The target was the thioredoxin domain of Thioredoxin-T from Drosophila melanogaster.

Target sequence: VYPVRNKDDLDQQLILAEDKLVVIDFYADWCGPCKIIAPKLDELAHEYSDRVVVLKVNVDENEDITVEYNVNSMPTFVFIKGGNVLELFVGCNSDKLAKLMEKHAG

Starting antibody Fv, numbered sequentially along each chain: VH: QVQLVQSGAEVKKPGASVKVSCKASGYDFTDYVINWMRQAPGQGLEWMGMIMPDLDGPKYADKFQGRVTFTLDTSISTAYMELSRLRSDDTAVYYCARANLDGNYFPYWGQGTLVTVSS VL: DVVMTQSPLSLPVTLGQPASISCRSSQSLKSKLGINLLHWYLQKPGQSPQLLIYKASNRFSGVPDRFSGSGSGTDFTLKISRVEAEDVGVYYCMQSLHEPPTFGQGTKLEIK

Backbone model:
């Protein structure tokens, strides 16, 4: 999972992803559910590495990105393909996260 | 409406274990973190830890590490807290609570379970 | 652990009069996004705690508007504009920015 440094870095990663699915994990260090789901997200990122680019954005370090995507709760996963937001998923249900990743990756 | 219903009061001897249940309804049990707190008689609230349904690895407060175990049965939307090697200062009301989505406050609490430890 | 200090610990109030409860933390509770992760609960006699205020100033659903929260960083206040008999109980502040979450020692509000 690639830790996004700033808005320019995010924009670069979106370009580099080309036609792959991009999943952005919006998290905070004070968010317990974010910490709990992180190991599962790492597993999924490895499993889908040929079709999916998984990014993470620390909301406390990236206020501009967080506002741009209207993230109001953590964790929020944003699914992007071809520069277009497909869906937002709020929460830490790992089975739902995995199903959404398979749905949009294919 | 969200509801958390806990098991009944228990009286235990020092050295025993207790297992408290917390049955959730009115929401998707697997979407939210369950927290456990306790309150000794005449005392304030103390966080014991948390567990997320569908995920491995509960988190325990350092004070309880090694004595407390959180488990789940998602088929009946129920969380469990087991505290072992009980001593008299474990006498308290034990609460489960459902956190909000980002886990940082507790809108919904169970009714509490009094555990009395006496010889 | 972050220490939460409430004052007063005992608060006798005449019905219909205002009440104010202070909560101070040993570390800032303000996230880098400016969110104060300080919450207020009321525990009425014989009941479990109930959420009143979350993130310093937001009233939880169903909480009367006579309750308000304010403050930032390390100093926070819960105010009741006119105390009613149903407001009797122990008020707790809780922080959730720093692991582990910690509670204040409580403020017992009584009608004098």
């Amino acid at each position: 999972v690639y830790p996004v440094r700033n808005k320019d870095d995010l924009d670069q990663q979106l370009i580099l992803a080309e036609d792959k699915l991009v999943v952005i994990d919006f998290y905070a260090d004070w968010c317990g559910p974010c910490k709990i789901i992180a190991p599962k997200l790492d597993e999924l990122a490895h499993e889908y590495s040929d079709r999916v680019v998984v990014l993470k954005v620390n909301v406390d370090e990236n206020e501009d990105i967080t506002v741009e995507y209207n993230v109001n709760s953590m964790p929020t996963f944003v699914f992007i393909k071809g520069g277009n937001v497909l869906e937002l998923f709020v929460g830490c249900n790992s089975d739902k996260l995995a199903k959404l990743m398979e749905k949009h990756a294919g | 409406q969200v509801q958390l219903v806990q098991s009944g009061a228990e009286v235990k001897k020092p050295g025993a274990s207790v297992k408290v249940s917390c049955k959730a309804s009115g929401y998707d049990f697997t979407d939210y973190v369950i927290n456990w707190m306790r309150q000794a008689p005449g005392q304030g609230l103390e966080w014991m830890g948390m567990i997320m349904p569908d995920l491995d690895g509960p988190k325990y407060a350092d004070k309880f590490q090694g004595r407390v175990t959180f488990t789940l049965d998602t088929s009946i939307s129920t969380a469990y807290m087991e505290l072992s090697r009980l001593r008299s200062d474990d006498t308290a009301v034990y609460y489960c609570a459902r956190a909000n989505l980002d886990g940082n406050y507790f809108p919904y609490w169970g009714q509490g379970t009094l555990v009395t430890v006496s010889s | 652990d972050v220490v939460m200090t409430q004052s007063p610990l005992s608060l006798p109030v005449t019905l219909g009069q205002p009440a104010s409860i202070s909560c101070r933390s040993s570390q800032s509770l303000k996230s880098k996004l400016g969110i104060n992760l300080l919450h207020w609960y009321l525990q009425k006699p014989g009941q479990s705690p109930q959420l009143l205020i979350y993130k310093a100033s937001n009233r939880f659903s169903g909480v009367p508007d006579r309750f308000s929260g304010s403050g930032s960083g390390t100093d926070f206040t819960l105010k009741i504009s006119r105390v009613e008999a149903e407001d009797v109980g122990v008020y707790y502040c809780m922080q959730s920015l720093h692991e582990p979450p910690t509670f204040g020692q409580g403020t017992k509000l009584e009608i004098k």

All structures and changes in binding described here were computed, not measured.

## Heavy-chain Thr30Asp + Asp54Ser

The first mutant changed Thr30 in CDR-H1 and Asp54 in CDR-H2. Their original contacts were unknown, because the starting antibody could not be placed reliably on the target. The mutant ranked just as poorly, so the start remained the working design. It also lacked a dependable pose, leaving no contacts to interpret.

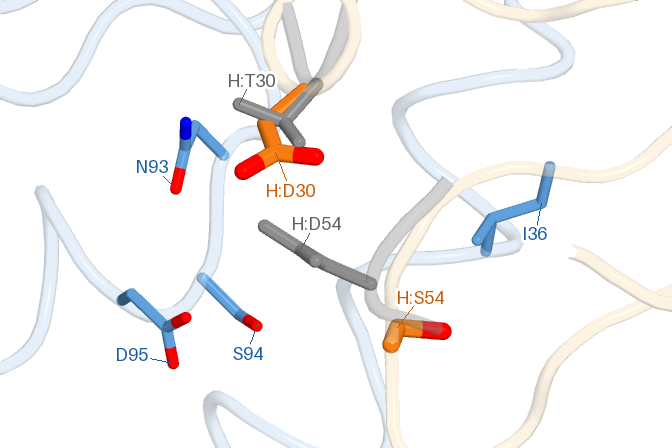
Heavy-chain Thr30Asp + Asp54Ser, with old side chains in gray, new ones in orange, and target Ile36, Asn93, Ser94 and Asp95 in blue. Only one of the repeated predictions is pictured each time, with dashes for its possible hydrogen bonds; the text goes by what most predictions agree on, which may be fewer bonds.

## Heavy-chain Thr30Asn + Asp54Ser

The same two residues were replaced again, this time with asparagine at position 30. This mutant ranked better and became the working design.

Ser54 hydrogen-bonded to the backbone of target Cys92, rested against Asn93, and used its own backbone to bond with Ser94. Asn30 only grazed target Asn93. Since both mutants carried Ser54, neutral asparagine evidently suited position 30 better than aspartate, perhaps because target Asp95 lay nearby. Neither mutation was tested alone, so their shares of the gain stayed unclear.

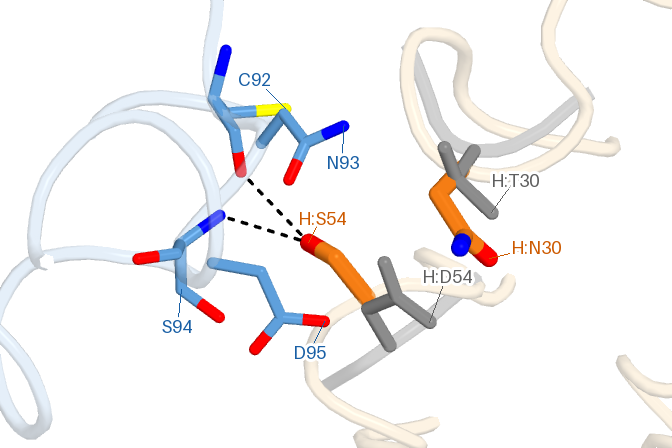
Heavy-chain Thr30Asn + Asp54Ser beside target Cys92, Asn93, Ser94 and Asp95.

## Heavy-chain Gly57Leu

Gly57 in CDR-H2, which just brushed target Ile36, was changed to leucine. Predicted affinity was much higher, and the mutation was kept.

Leu57 packed against Ile36, and heavy-chain Met52 gained contacts with target Pro33 and Ile37. Adding a hydrophobic side chain probably helped the loop cover this nonpolar stretch of helix.

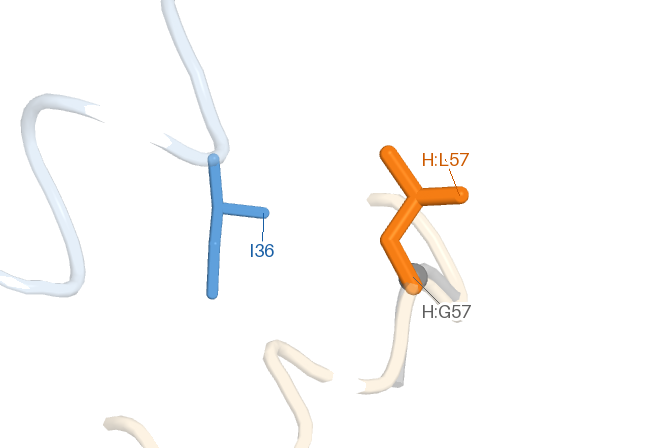
Heavy-chain Gly57Leu next to target Ile36.

## Light-chain Leu33Lys

Lysine replaced Leu33, a CDR-L1 residue that lay against target Val59 and Glu63. The mutant ranked far worse and was dropped.

No reliable pose remained, so contacts could not explain the loss. A positive charge might have seemed a natural partner for target Asp60 and Glu63, but nearby charges were a poor guide here.

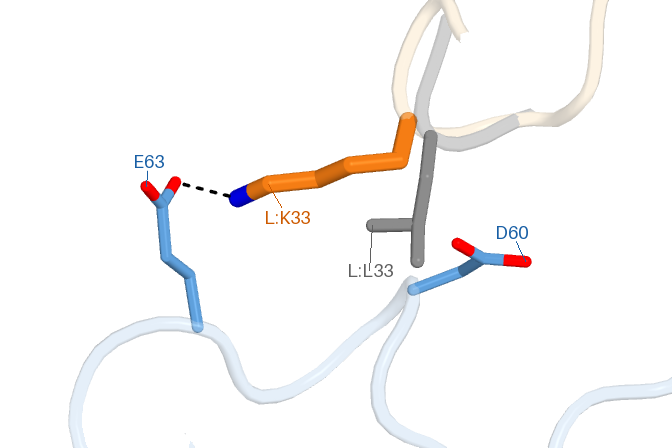
Light-chain Leu33Lys near target Asp60 and Glu63, with the previous antibody overlaid on the new pose.

## Heavy-chain Asp102Tyr

In CDR-H3, Asp102 sat against target Met74. With tyrosine in its place, the antibody was predicted to bind much more weakly, and aspartate stayed.

The complex could no longer be modelled with confidence. One possibility is that the large ring did not fit where the short side chain had met the target's loops.

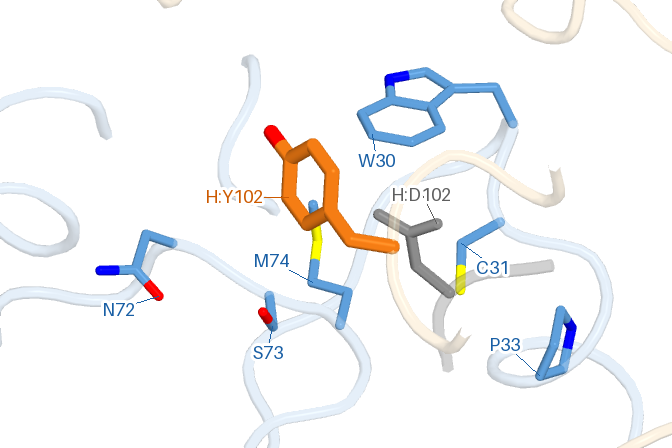
Heavy-chain Asp102Tyr among target Trp30, Cys31, Pro33, Asn72, Ser73 and Met74.

## Heavy-chain Met50Trp + light-chain Leu33Asp

This mutant altered heavy-chain Met50, which touched target Gly32 and Ile36, and light-chain Leu33, which touched Val59 and Glu63. It ranked about the same, and neither mutation was carried forward.

Trp50 kept methionine's partners, while Asp33 met target Asp60 and sat close to the like charges of Asp60 and Glu63. CDR-H3 gained contacts with target Trp30 and Cys31, but CDR-H2 lost some packing on Ile36 and Ile37. Gains and losses may have cancelled, though the two mutations' effects could not be separated.

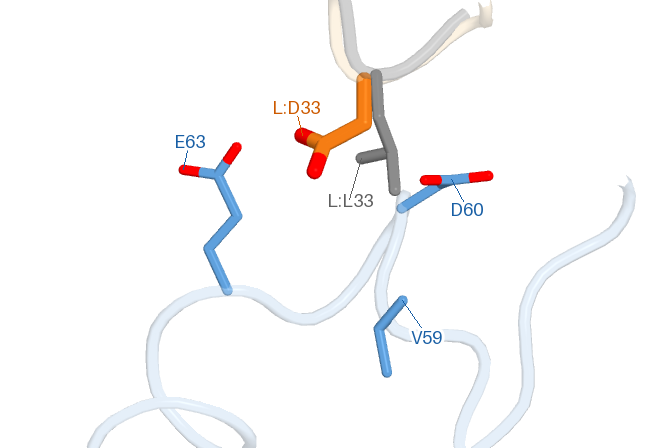
Light-chain Leu33Asp near target Val59, Asp60 and Glu63, with the previous antibody overlaid on the new pose.

## Heavy-chain Asn30Tyr

Asn30, now in faint contact with target Asn93 and Asp95, was swapped for tyrosine. Predicted affinity hardly moved, so the working design kept asparagine. The ring only skimmed Asn93, suggesting a peripheral position where extra bulk added little.

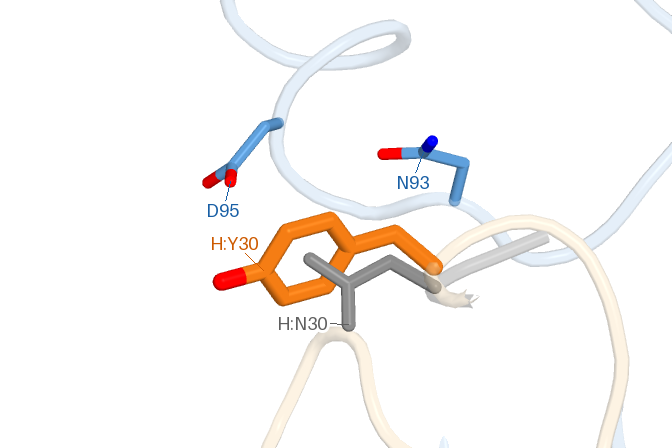
Heavy-chain Asn30Tyr beside target Asn93 and Asp95.

## Heavy-chain Leu101Phe

Leu101 in CDR-H3 made glancing contacts with target Pro33, Ser73, Met74, Pro75, Val90 and Gly91. Phenylalanine at this position ranked slightly better and was adopted.

The ring settled against Val90 and Gly91. Heavy-chain Asp102 also reached target Trp30 and light-chain Leu33 reached Asp60, while light-chain Glu99 lost its salt bridge to Lys35. Trading loose contacts for firmer ones may account for the small gain.

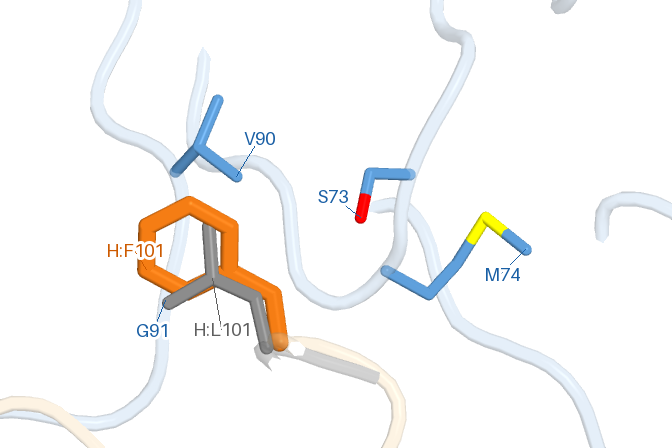
Heavy-chain Leu101Phe with target Ser73, Met74, Val90 and Gly91.

## Heavy-chain Asn104Thr

Further along CDR-H3, threonine replaced Asn104, which leaned on target Trp30. The mutant was predicted to bind much more tightly and became the working design.

Thr104 touched the same tryptophan, and the new contacts appeared elsewhere. Light-chain Ile35 joined the packing around Trp30, heavy-chain Asp102 met target Cys31, and light-chain Glu99 regained its salt bridge to Lys35. The compact, branched threonine may have let both chains sit more closely around the ring.

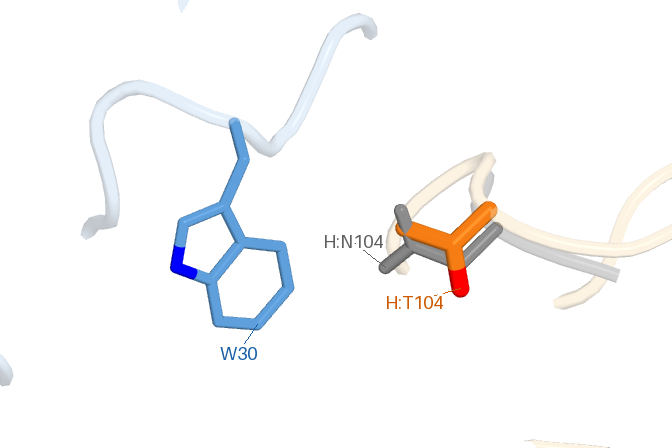
Heavy-chain Asn104Thr next to target Trp30.

## Heavy-chain Met52Val

Met52 in CDR-H2, spanning target Pro33, Ile36, Ile37 and Cys92, was shortened to valine. The ranking was essentially unchanged, and methionine was retained.

Val52 held on to Ile36 and Cys92. Heavy-chain Phe101 picked up target Ser73, while the Lys35 salt bridge and the packing of heavy-chain Ser54 against Ser94 were lost. A smaller hydrophobic residue apparently sufficed.

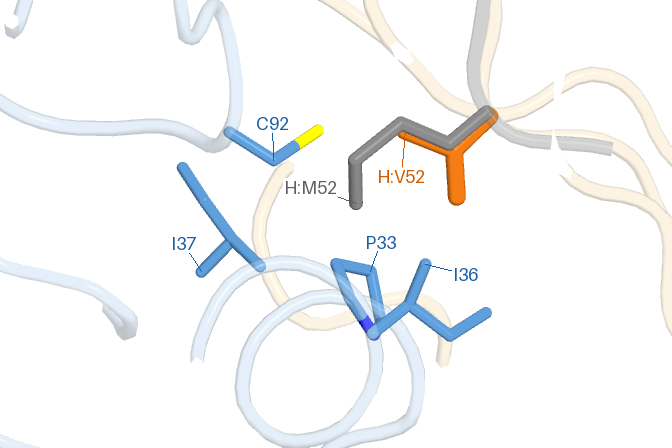
Heavy-chain Met52Val among target Pro33, Ile36, Ile37 and Cys92.

## Light-chain Ser31Gly

Ser31 in CDR-L1 rested against target Trp30. When it became glycine, predicted affinity was lower, and the mutation was discarded.

Gly31 made no consistent contact with the target. Light-chain Ile35 lost Trp30, light-chain Leu33 lost Val59, and heavy-chain Met52 lost Ile37. A new salt bridge from light-chain Lys32 to target Glu61 apparently did not compensate. Besides removing a side chain, glycine may have loosened the loop.

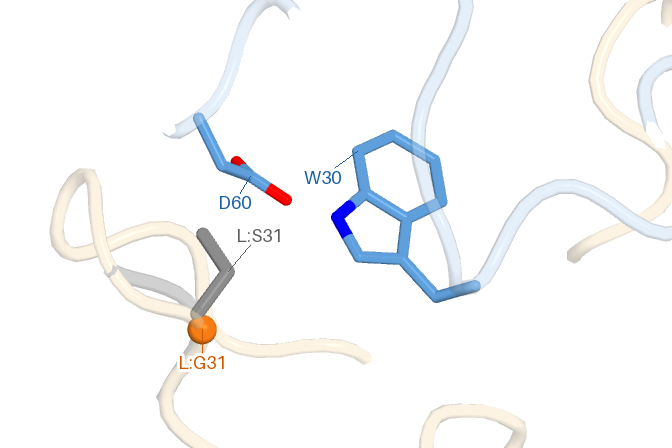
Light-chain Ser31Gly beside target Trp30 and Asp60.

## Heavy-chain Met52Tyr + Ser54Thr

Two CDR-H2 residues were enlarged together. Met52 had touched target Pro33, Ile36, Ile37 and Cys92, while Ser54 lay against Asn93 and Ser94 and hydrogen-bonded to the backbone of Cys92 and Ser94. The pair ranked far worse and was set aside.

Tyr52 took over those backbone bonds and kept Ile36 and Cys92, but lost Pro33 and Ile37. Thr54 touched Asn93 and bonded to Ser94. Heavy-chain Leu55 and Leu57 both lost packing, although CDR-L1 gained hydrogen bonds to target Asp60. The added bulk probably displaced CDR-H2, but either mutation, or both, could have been responsible.

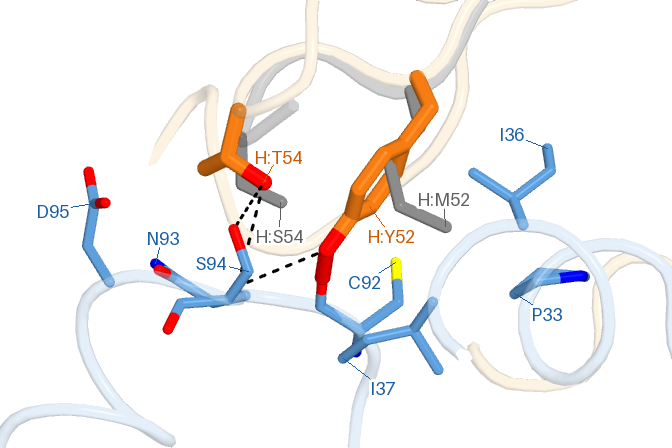
Heavy-chain Met52Tyr + Ser54Thr with target Pro33, Ile36, Ile37 and Cys92 through Asp95.

## Heavy-chain Phe101Asp

Phe101, lying on target Val90 and Gly91, was changed to aspartate. This mutant was predicted to bind about as tightly, and phenylalanine stayed.

Asp101 still touched Val90 and added a hydrogen bond to target Ser73, while heavy-chain Met52 lost Ile37. The polar bond may have made up for the missing ring.

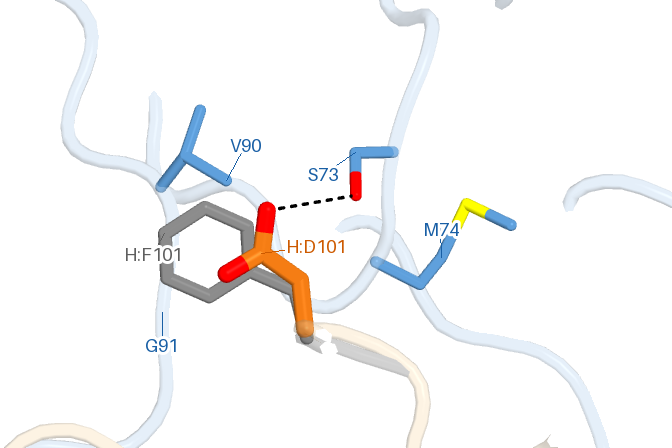
Heavy-chain Phe101Asp with target Ser73, Met74, Val90 and Gly91.

## Heavy-chain Ser54Phe

Phenylalanine replaced Ser54, the hydrogen-bonding partner of target Cys92 and Ser94. Predicted affinity was far lower, so serine was kept.

Phe54 made none of those bonds and lay against target Asp95 instead. Heavy-chain Met52 and Leu55 lost Ile37, and heavy-chain Asp102 lost Cys31. The ring had no hydroxyl and was probably too large to sit so near the target backbone.

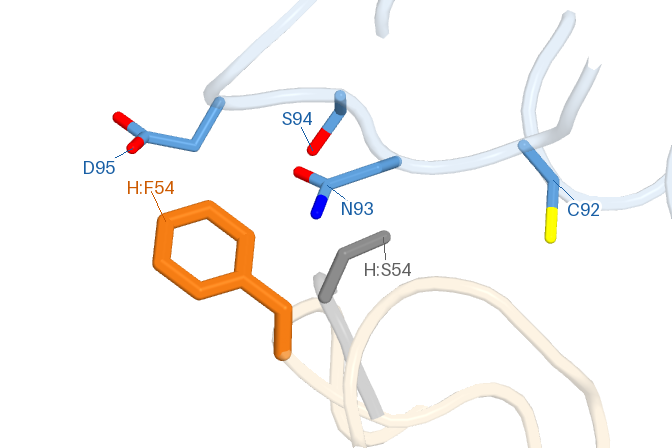
Heavy-chain Ser54Phe beside target Cys92, Asn93, Ser94 and Asp95.

## Heavy-chain Asp102Thr

By now Asp102 touched target Trp30, Cys31 and Met74, and shared a backbone-to-backbone hydrogen bond with Met74. A threonine here ranked about level with the working design and was not adopted.

Thr102 preserved these contacts and added hydrogen bonds to target Ser73 and the Met74 backbone. Together with the tyrosine result, this suggested that compact size mattered more than charge.

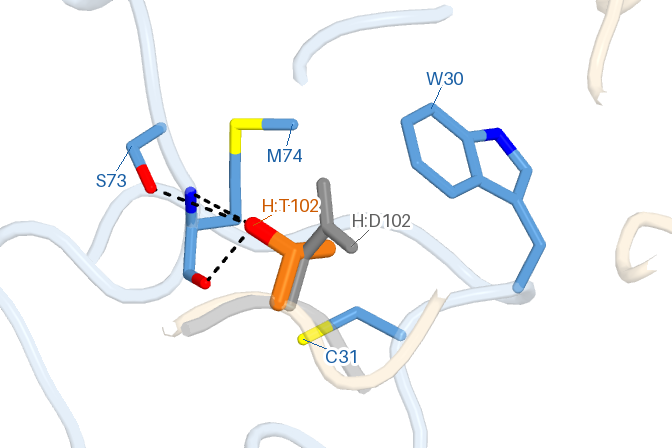
Heavy-chain Asp102Thr among target Trp30, Cys31, Ser73 and Met74.

## What the predictions favored

The best design of the series carried heavy-chain Thr30Asn + Asp54Ser + Gly57Leu + Leu101Phe + Asn104Thr. It ranked far better than the start and had a confidently modelled interface.

Final sequence: VH: QVQLVQSGAEVKKPGASVKVSCKASGYDFNDYVINWMRQAPGQGLEWMGMIMPSLDLPKYADKFQGRVTFTLDTSISTAYMELSRLRSDDTAVYYCARANFDGTYFPYWGQGTLVTVSS VL: DVVMTQSPLSLPVTLGQPASISCRSSQSLKSKLGINLLHWYLQKPGQSPQLLIYKASNRFSGVPDRFSGSGSGTDFTLKISRVEAEDVGVYYCMQSLHEPPTFGQGTKLEIK

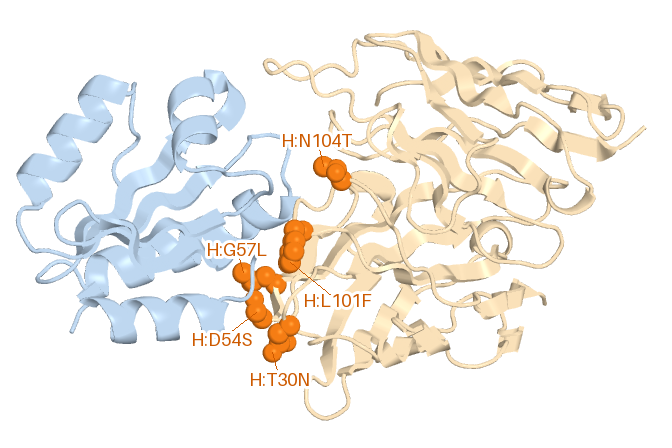
The final complex, with the target in pale blue, the antibody in pale orange, and side chains that differ from the start as orange spheres.

The predictions favored hydrophobic cover for the target helix around Ile36 and Ile37, supplied by heavy-chain Met50, Met52, Leu55 and Leu57. Leucine far outranked glycine at 57, and valine was tolerated at 52. Beside this patch, they favored a small serine at heavy-chain 54, bonded to the backbone of target Cys92 and Ser94.

Target Trp30 was the other focus, surrounded by heavy-chain Asp102 and Thr104 and light-chain Ser31, Ile35, Leu37 and Leu97. Compact residues ranked well here: threonine at heavy-chain 104, and aspartate or threonine at 102. Heavy-chain 101 accepted phenylalanine or aspartate, and 30 accepted asparagine or tyrosine. Modelled salt bridges joined heavy-chain Asp28 and Asp31 to target Lys96, and light-chain Glu99 to Lys35, though none was tested directly.

The changes to avoid, by these predictions, were phenylalanine at heavy-chain 54, tyrosine at 102, the tyrosine and threonine pair at 52 and 54, and probably aspartate at 30, along with glycine at light-chain 31 and lysine at light-chain 33.